# A nanobody interface with a Bacillus DUF6908 protein

The target is a DUF6908 domain-containing protein from Bacillus, and the sequence used may represent just one domain of it.

Target sequence: MEFKQFRKILEQIIVKYSGMTLVEFMKTEEKTVKIEKEGFLTFTIEKCVDTLYIGYYREENGDLISDPIFVFQLKNNFWFPVRLEQYIQDTEIGNFDATSKYYYYPKRFKSVKNFASQCSREWKEYYLAR

The site consists mostly of β-strands and their adjoining loops, with many acidic side chains and several aromatic and aliphatic ones. The binder is a nanobody (VHH) that touches it with all three CDR loops and part of the framework.

Starting sequence: EVQLVESGGGVVQPGGSLRLSCAASGFTFKNAPLYWYRQAAGIERELIASIRHTGSTAYVDSVKGRFTISRDNSENTMYLQMNSLRAEDTGLYYCAAREFTLSSGVDDNEKYWGQGTLVTVSS

This is the structural model for those sequences.
């Protein structure tokens, strides 16, 4: 149900670059972390209320375009995957129904989880290596 | 140069509806994260809703299902549709924006603020 490897790596990145502990970060209503590395797009982590956005934006003709951005809803100390935003298309992975129950699309969830794991392994090398 | 101007506040009965508007100028509206805050008397401003450049939204629990934030990039205007209003929704409502660019360092971060529009929910 959760992207555990992705979450573990991203928590380490948050701690390294946000200037906050994880507890502080999770209590903050709004925070944006930008990480610049030569030769790469700016890596961003954005928290707005209970939603977390992680990945890269591209700028095209003055427009900011997600490519990729992984989107999670933070609830009950879980990172519920909800969407993958990409240049060509967005993929809805899951959401919450009117009774606040999480549902997801199994094939999309599996596909995006695999992609997220691959990205997080690369991000560990890029942003957590000494 | 940056201006945010709220409108649409007023007096309404419990259960009623209001639509707030925030007209913006002086920054690249289409790329900016936008926010509604509210402030009851004697309390600090609280964030109640946000909307990203992509249209993705977030709400605090006290307004989920009752309030809807939206944006119209062609009009440089943000909206807050408030339904099923309650007495505890009474307060000053502020729009806010954060300039978001990829061209500078890690730093952002101050919001631009409007002057507020008053919403009073009373019977």
């Amino acid at each position: 149900m959760e992207f555990k490897q992705f979450r573990k790596i991203l928590e380490q990145i948050i701690v390294k670059y946000s200037g906050m502990t994880l507890v502080e970060f999770m209590k903050t209503e709004e925070k944006t972390v930008k990480i610049e590395k030569e030769g790469f797009l700016t890596f961003t982590i954005e928290k707005c209320v209970d939603t977390l956005y992680i990945g890269y934006y591209r700028e095209e003709n003055g427009d900011l375009i997600s490519d990729p951005i992984f989107v999670f809803q933070l609830k009950n100390n879980f990172w519920f995957p909800v969407r993958l935003e990409q240049y060509i298309q967005d993929t809805e992975i899951g959401n919450f129904d009117a009774t606040s129950k999480y549902y997801y699309y199994p094939k999309r969830f599996k596909s995006v989880k695999n992609f997220a794991s691959q990205c997080s392994r690369e991000w560990k090398e890029y942003y957590l290596a000494r | 140069e940056v201006q945010l101007v709220e409108s649409g506040g007023g007096v309404v009965q419990p259960g009623g509806s209001l639509r707030l508007s925030c007209a913006a100028s002086g920054f690249t509206f289409k790329n900016a994260p936008l926010y509604w805050y509210r402030q009851a008397a004697g309390i600090e401003r609280e964030l109640i809703a946000s909307i990203r450049h992509t249209g993705s939204t977030a709400y605090v629990d006290s307004v989920k299902g009752r309030f809807t934030i939206s944006r119209d990039n062609s009009e440089n205007t943000m909206y807050l549709q408030m339904n099923s209003l309650r007495a505890e929704d009474t307060g000053l409502y502020y729009c806010a924006a954060r300039e978001f660019t990829l061209s500078s360092g890690v730093d952002d971060n101050e919001k631009y603020w409007g002057q507020g529009t008053l919403v009073t929910v009373s019977s």

All structures here are computed, and every outcome is a model's estimate of interface quality, not a measurement. Numbering is sequential along each chain and follows no antibody scheme. Residues belong to the binder unless marked as the target's. Each variant is built on, and compared with, the best design so far, called the template.

## CDR1 and the surface around target Leu64

The first variant changes Asn31 to Val in CDR1 and Lys111 to His in CDR3, and predicted affinity falls. Valine still lies against target Leu64 but cannot reproduce asparagine's hydrogen bonds to the backbone of target Gly62 and Leu64. Histidine, shorter than lysine and usually neutral, gives up a salt bridge to target Glu30. Either loss could be responsible.

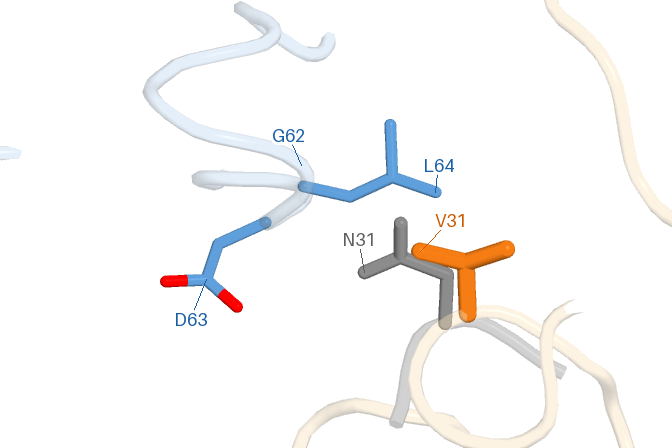
Asn31 to Val, with the old side chain in gray, the new one in orange and target Gly62, Asp63 and Leu64 in blue. In every panel, a dashed line is a polar contact in that particular model; some don't hold up in repeat predictions, and the text doesn't count them.

Changing Pro33 to Phe in CDR1 is predicted to stabilize the complex greatly. Proline makes no consistent contact, whereas the phenyl ring reaches target Tyr57 and Leu64, and covering these nonpolar surfaces probably explains the gain. CDR2 also adjusts: His53 moves its hydrogen bond from the target Leu64 backbone to target Ser66, and Thr54 replaces Arg52 as the partner of target Glu85. This variant becomes the template.

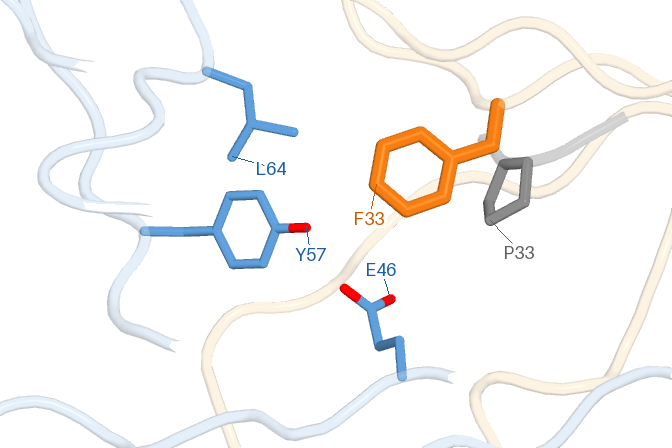
Pro33 to Phe beside target Glu46, Tyr57 and Leu64.

With His53 to Phe in CDR2 and Leu102 to Tyr in CDR3, the nanobody is less likely to bind, by the model. Phe53 adds contact with target Ile65 but has no polar atom for target Ser66. Tyr102 trades packing against target Tyr57 and Arg58 for a hydrogen bond to the target Glu59 backbone, and elsewhere Tyr35 disengages from target Glu30. The new contacts apparently do not repay these losses.

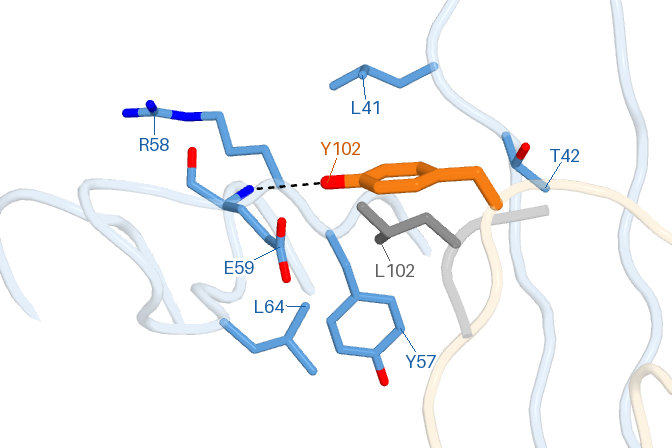
Leu102 to Tyr near target Thr42, Tyr57, Arg58 and Glu59.

Asn31 to Gly, paired with Asn109 to Arg in CDR3, is predicted to be harmful. Position 31 again loses its hydrogen bonds, now with most of its packing, and Phe33 slips off target Tyr57. Asn109 only grazes target Thr32, and arginine finds no lasting partner. The contacts point toward the glycine, although the two effects are not separated.

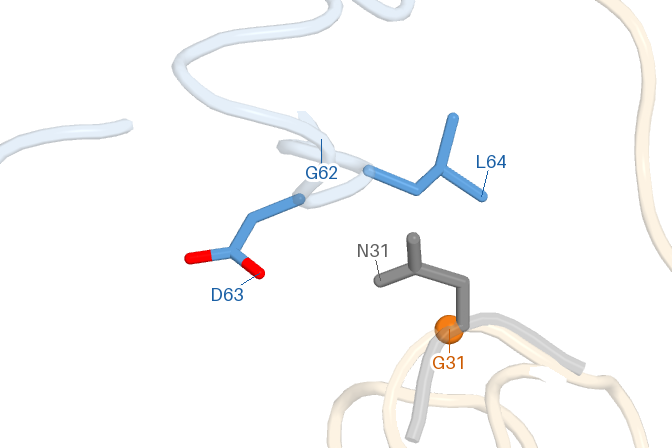
Asn31 to Gly beside target Gly62, Asp63 and Leu64.

## CDR2 and neighboring loops on the target's strands

Two CDR2 changes, Arg52 to Tyr and Ser56 to Tyr, are predicted to destabilize the complex severely. In the template, Arg52 forms a salt bridge with target Glu46 and a hydrogen bond with target Tyr57, while both it and Ser56 lie against target Tyr53. Two large rings may crowd this space, but the model cannot place the variant reliably, so its contacts are unknown.

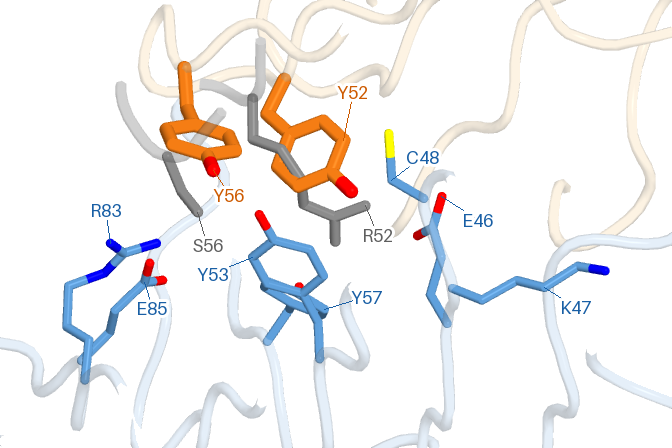
Arg52 to Tyr and Ser56 to Tyr, with target Glu46, Tyr53, Tyr57 and Glu85.

When Arg52 to Ile is combined with Ser104 to Tyr in CDR3, predicted affinity falls sharply. Isoleucine retains only the packing against target Tyr53, and Phe33 shifts from target Tyr57 and Leu64 toward target Glu46. Tyr104 rests on target Lys34 and Glu36 but lacks the hydrogen bonds that Ser104 makes to the latter. Both regions may contribute to the drop.

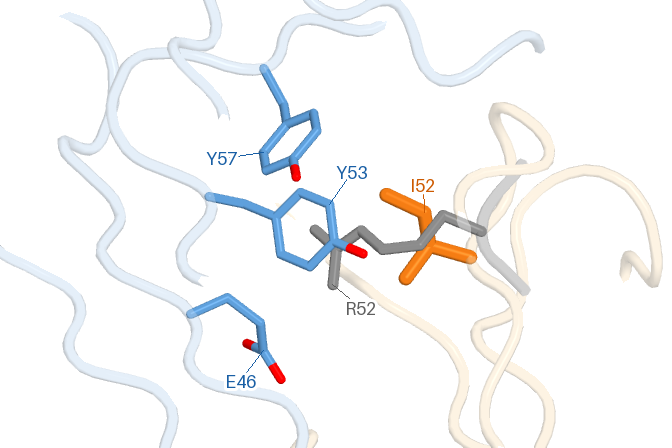
Arg52 to Ile among target Glu46, Tyr53 and Tyr57.

Leu102 to Tyr together with Asn109 to Asp is predicted to be helpful, and both CDR3 changes enter the template. Asp109 turns a marginal contact into a salt bridge with target Lys34, and Gly105 gains a backbone hydrogen bond to the same residue. Tyr102 keeps the backbone bond to target Thr42 but loses leucine's packing. The new charge pair is an attractive explanation, though no variant tests it alone.

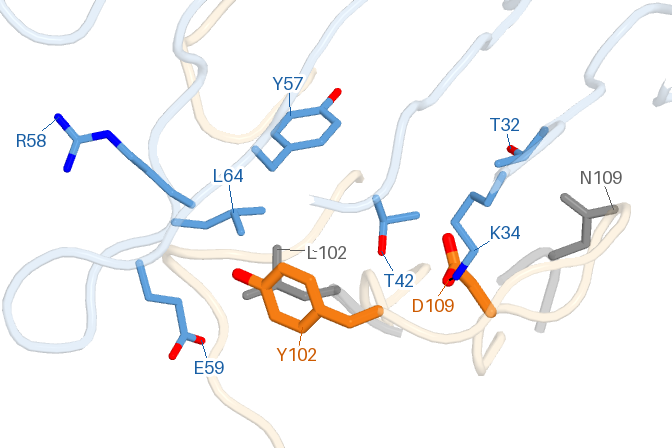
Leu102 to Tyr and Asn109 to Asp, with target Thr32, Lys34, Thr42 and Tyr57.

Made alone, Arg52 to Ile lowers predicted affinity. The polar links to target Glu46 and Tyr57 disappear, Phe33 leaves target Leu64, and Arg98 loses its salt bridge to target Glu30. The cost may therefore lie in how the β-branched isoleucine disturbs its neighbors, and need not come from the missing charge.

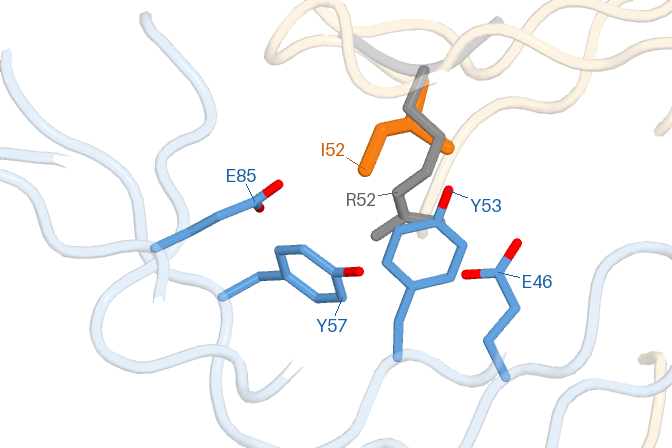
Arg52 to Ile near target Glu46, Tyr53, Tyr57 and Glu85.

A variant carrying Phe33 to Trp and His53 to Leu is less likely to bind, by the model. The larger indole contacts target Glu46, Cys48 and Tyr53 instead of target Tyr57 and Leu64, and Arg52 switches its salt bridge to target Glu85, close to the positive target Arg83. Leu53 preserves packing but cannot hydrogen-bond to target Ser66. The larger ring seems to rearrange this region without improving the fit.

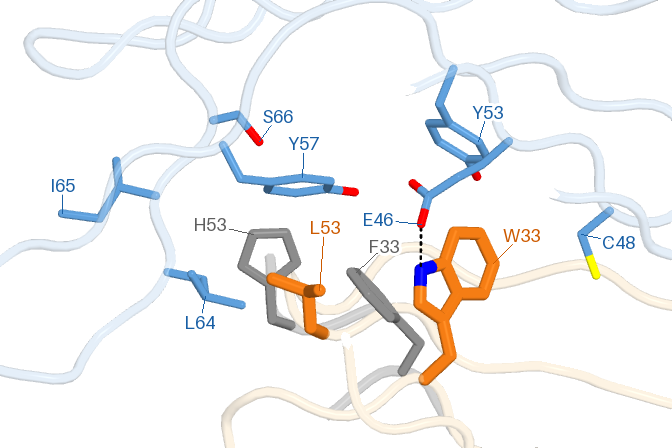
Phe33 to Trp and His53 to Leu, with target Glu46, Tyr53, Tyr57, Leu64 and Ser66.

Phe33 to Leu, with the reversal Tyr102 to Leu, is predicted to be very harmful. Leu33 merely brushes target Glu46, and His53 loses its bond to target Ser66. Leu102 does reach target Tyr57 and Leu64, but this apparently cannot replace the phenyl ring's contact with them.

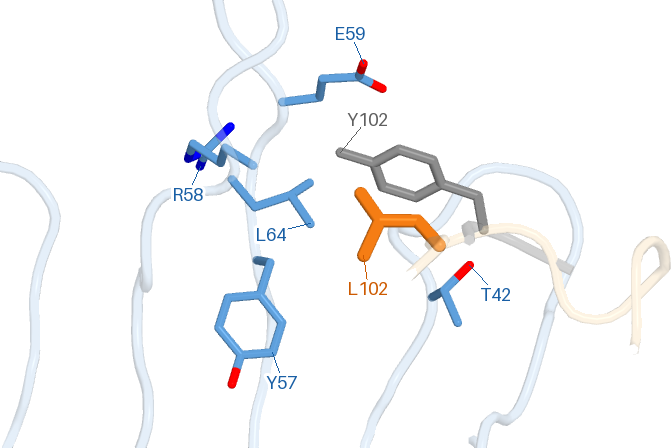
Tyr102 to Leu near target Thr42, Tyr57 and Leu64.

## CDR3 along target Lys34

Changing Ser104 to Ala and Asp108 to Asn raises predicted affinity, and this variant becomes the template. Alanine sits against target Ile35 and Glu36 just as serine does, while Asn108 replaces a salt bridge to target Lys34 with a hydrogen bond. These contacts do not explain the gain. Possibly one fewer negative charge suits such an acidic site.

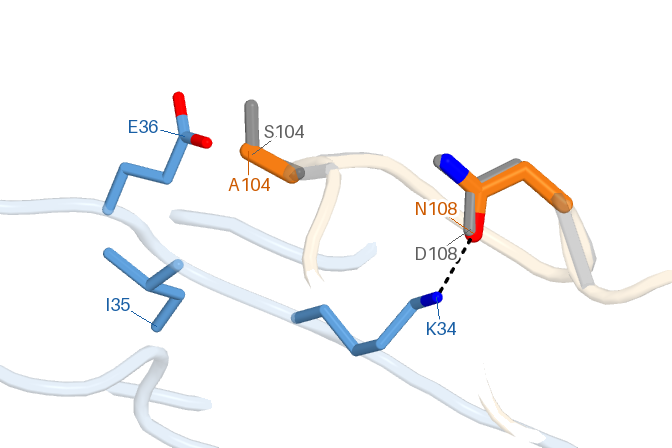
Ser104 to Ala and Asp108 to Asn beside target Lys34, Ile35 and Glu36.

Tyr102 to Arg with Ser103 to Asn is predicted to be harmless but no improvement, so the template stays. These positions bond to target Thr42 and Lys34, respectively, through their own backbones, which probably explains their tolerance of new side chains. Arg98 loses its bridge to target Glu30 and Phe100 its contact with target Thr44, without evident net cost.

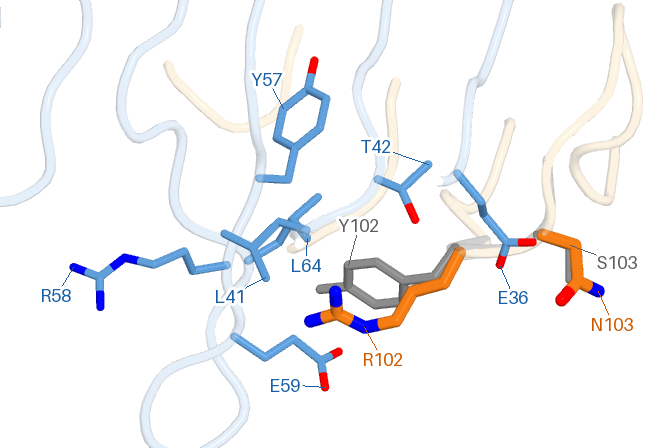
Tyr102 to Arg and Ser103 to Asn, with target Glu36, Thr42 and Glu59.

## The surface from target Glu46 to target Ser66

Ser50 to Ile in CDR2 leaves predicted affinity about level and is not carried forward. Isoleucine settles against target Cys48, which serine scarcely reaches, and Ala58 gains packing nearby. However, Tyr35 loses contact with that cysteine and framework Leu47 loses a backbone bond to target Glu29, so gains and losses may cancel.

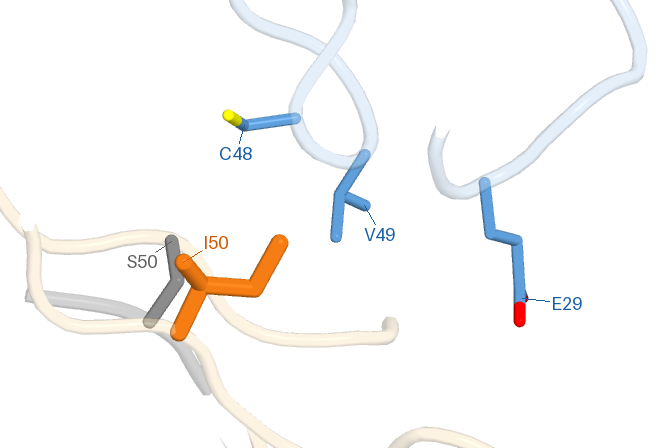
Ser50 to Ile beside target Glu29, Cys48 and Val49.

Arg52 to Ile, now with Val106 to Ala in CDR3, is predicted to destabilize the complex strongly. Position 52 again loses its polar contacts, and Phe33 again leaves target Leu64. Alanine also gives up valine's contact with target Ser18, in a helix. The drop exceeds that of the isoleucine alone, suggesting a role for Val106, although the templates differ.

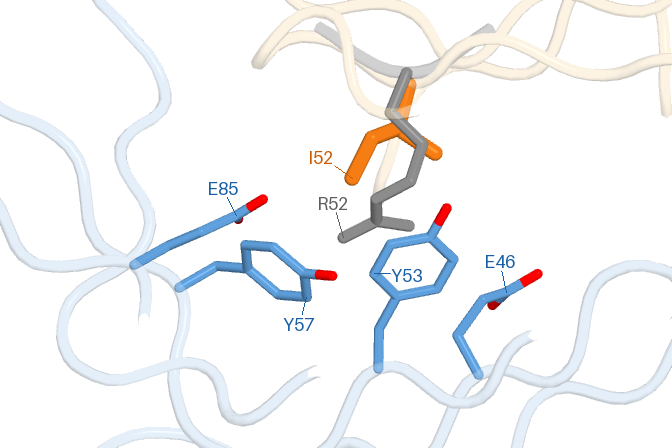
Arg52 to Ile with target Glu46, Tyr53, Tyr57 and Glu85.

With Arg98 to Gln and Phe100 to His in CDR3, predicted affinity falls steeply. Arg98 pairs with both target Glu30 and Glu46 and hydrogen-bonds to target Thr32, and neutral glutamine holds none of them. His100 still touches target Tyr57 and Leu64 but lacks phenylalanine's contacts with target Lys34 and Thr44. Charge pairing and packing are lost together, so their shares are unknown.

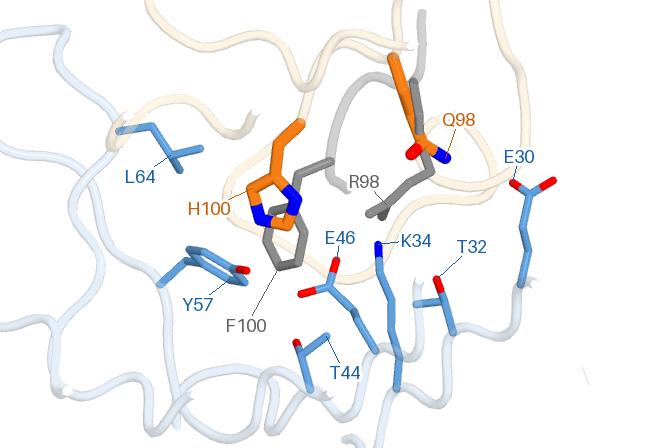
Arg98 to Gln and Phe100 to His, with target Glu30, Lys34, Thr44, Glu46 and Tyr57.

The pair Asn31 to Pro and His53 to Tyr is predicted to be highly harmful. Tyr53 keeps histidine's partners and adds target Ile65, but Thr54 detaches from target Glu85. Proline removes the hydrogen bonds to target Gly62 and Leu64 and may also constrain CDR1. Extra contacts at one position do not guarantee a better interface.

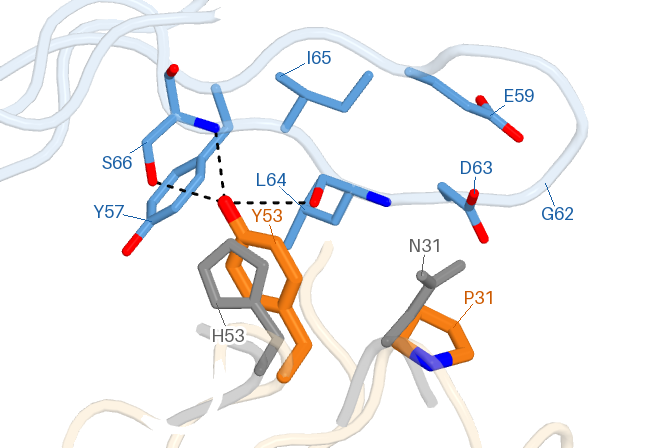
Asn31 to Pro and His53 to Tyr near target Gly62, Leu64, Ile65 and Ser66.

Arg52 to Leu is predicted to be roughly neutral, and the template is retained. Like isoleucine, leucine keeps only the contact with target Tyr53, so arginine's salt bridge appears dispensable. Here, however, Phe33 stays on target Leu64, and Ser50 gains packing against target Cys48. Leucine branches farther from the backbone and may accommodate its neighbors better.

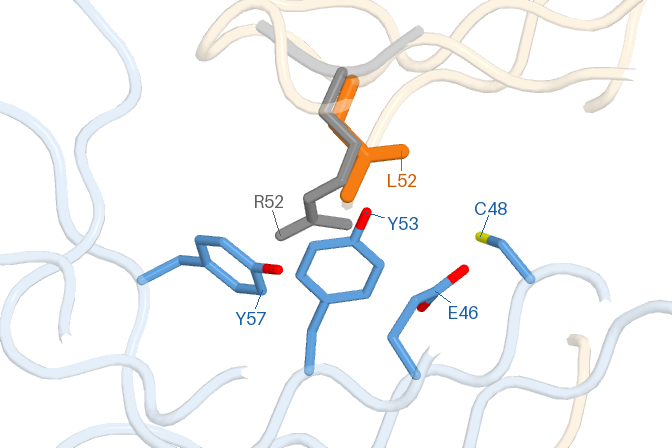
Arg52 to Leu among target Glu46, Cys48, Tyr53 and Tyr57.

## The interface as a whole

The best design carries Pro33 to Phe, Leu102 to Tyr, Ser104 to Ala, Asp108 to Asn and Asn109 to Asp. By the model, it is far more likely to bind than the starting nanobody, and its interface is predicted with confidence.

Final sequence: EVQLVESGGGVVQPGGSLRLSCAASGFTFKNAFLYWYRQAAGIERELIASIRHTGSTAYVDSVKGRFTISRDNSENTMYLQMNSLRAEDTGLYYCAAREFTYSAGVDNDEKYWGQGTLVTVSS

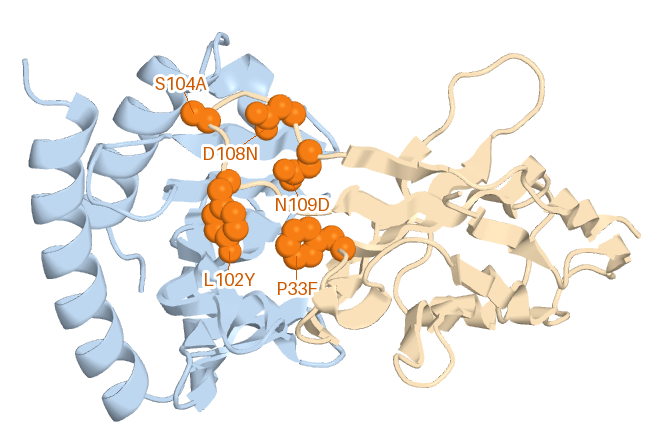
The final complex, with the target in pale blue, the binder in pale orange and the side chains that differ from the start as orange spheres.

The predictions favor a binder that covers target Tyr57 and Leu64 with well-fitted rings. Phe33 has the clearest support, with Phe100 and His53 sharing that surface. Around it they favor matched polar groups: Asn31 for the backbone of target Gly62 and Leu64, Arg98 and Lys111 for target Glu30, and Asp109 with a neutral Asn108 for target Lys34. Ala104 and Val106 supply nonpolar contacts along CDR3. Apart from Phe33, these preferences rest on paired changes and are less certain.

Position 52 accepts arginine or leucine, and positions 50, 102 and 103 allow some variation. The predictions argue against isoleucine at 52 and tyrosines at both 52 and 56. They also disfavor every tested variant that replaces Asn31, Phe33 or His53, or Arg98 and Phe100 together.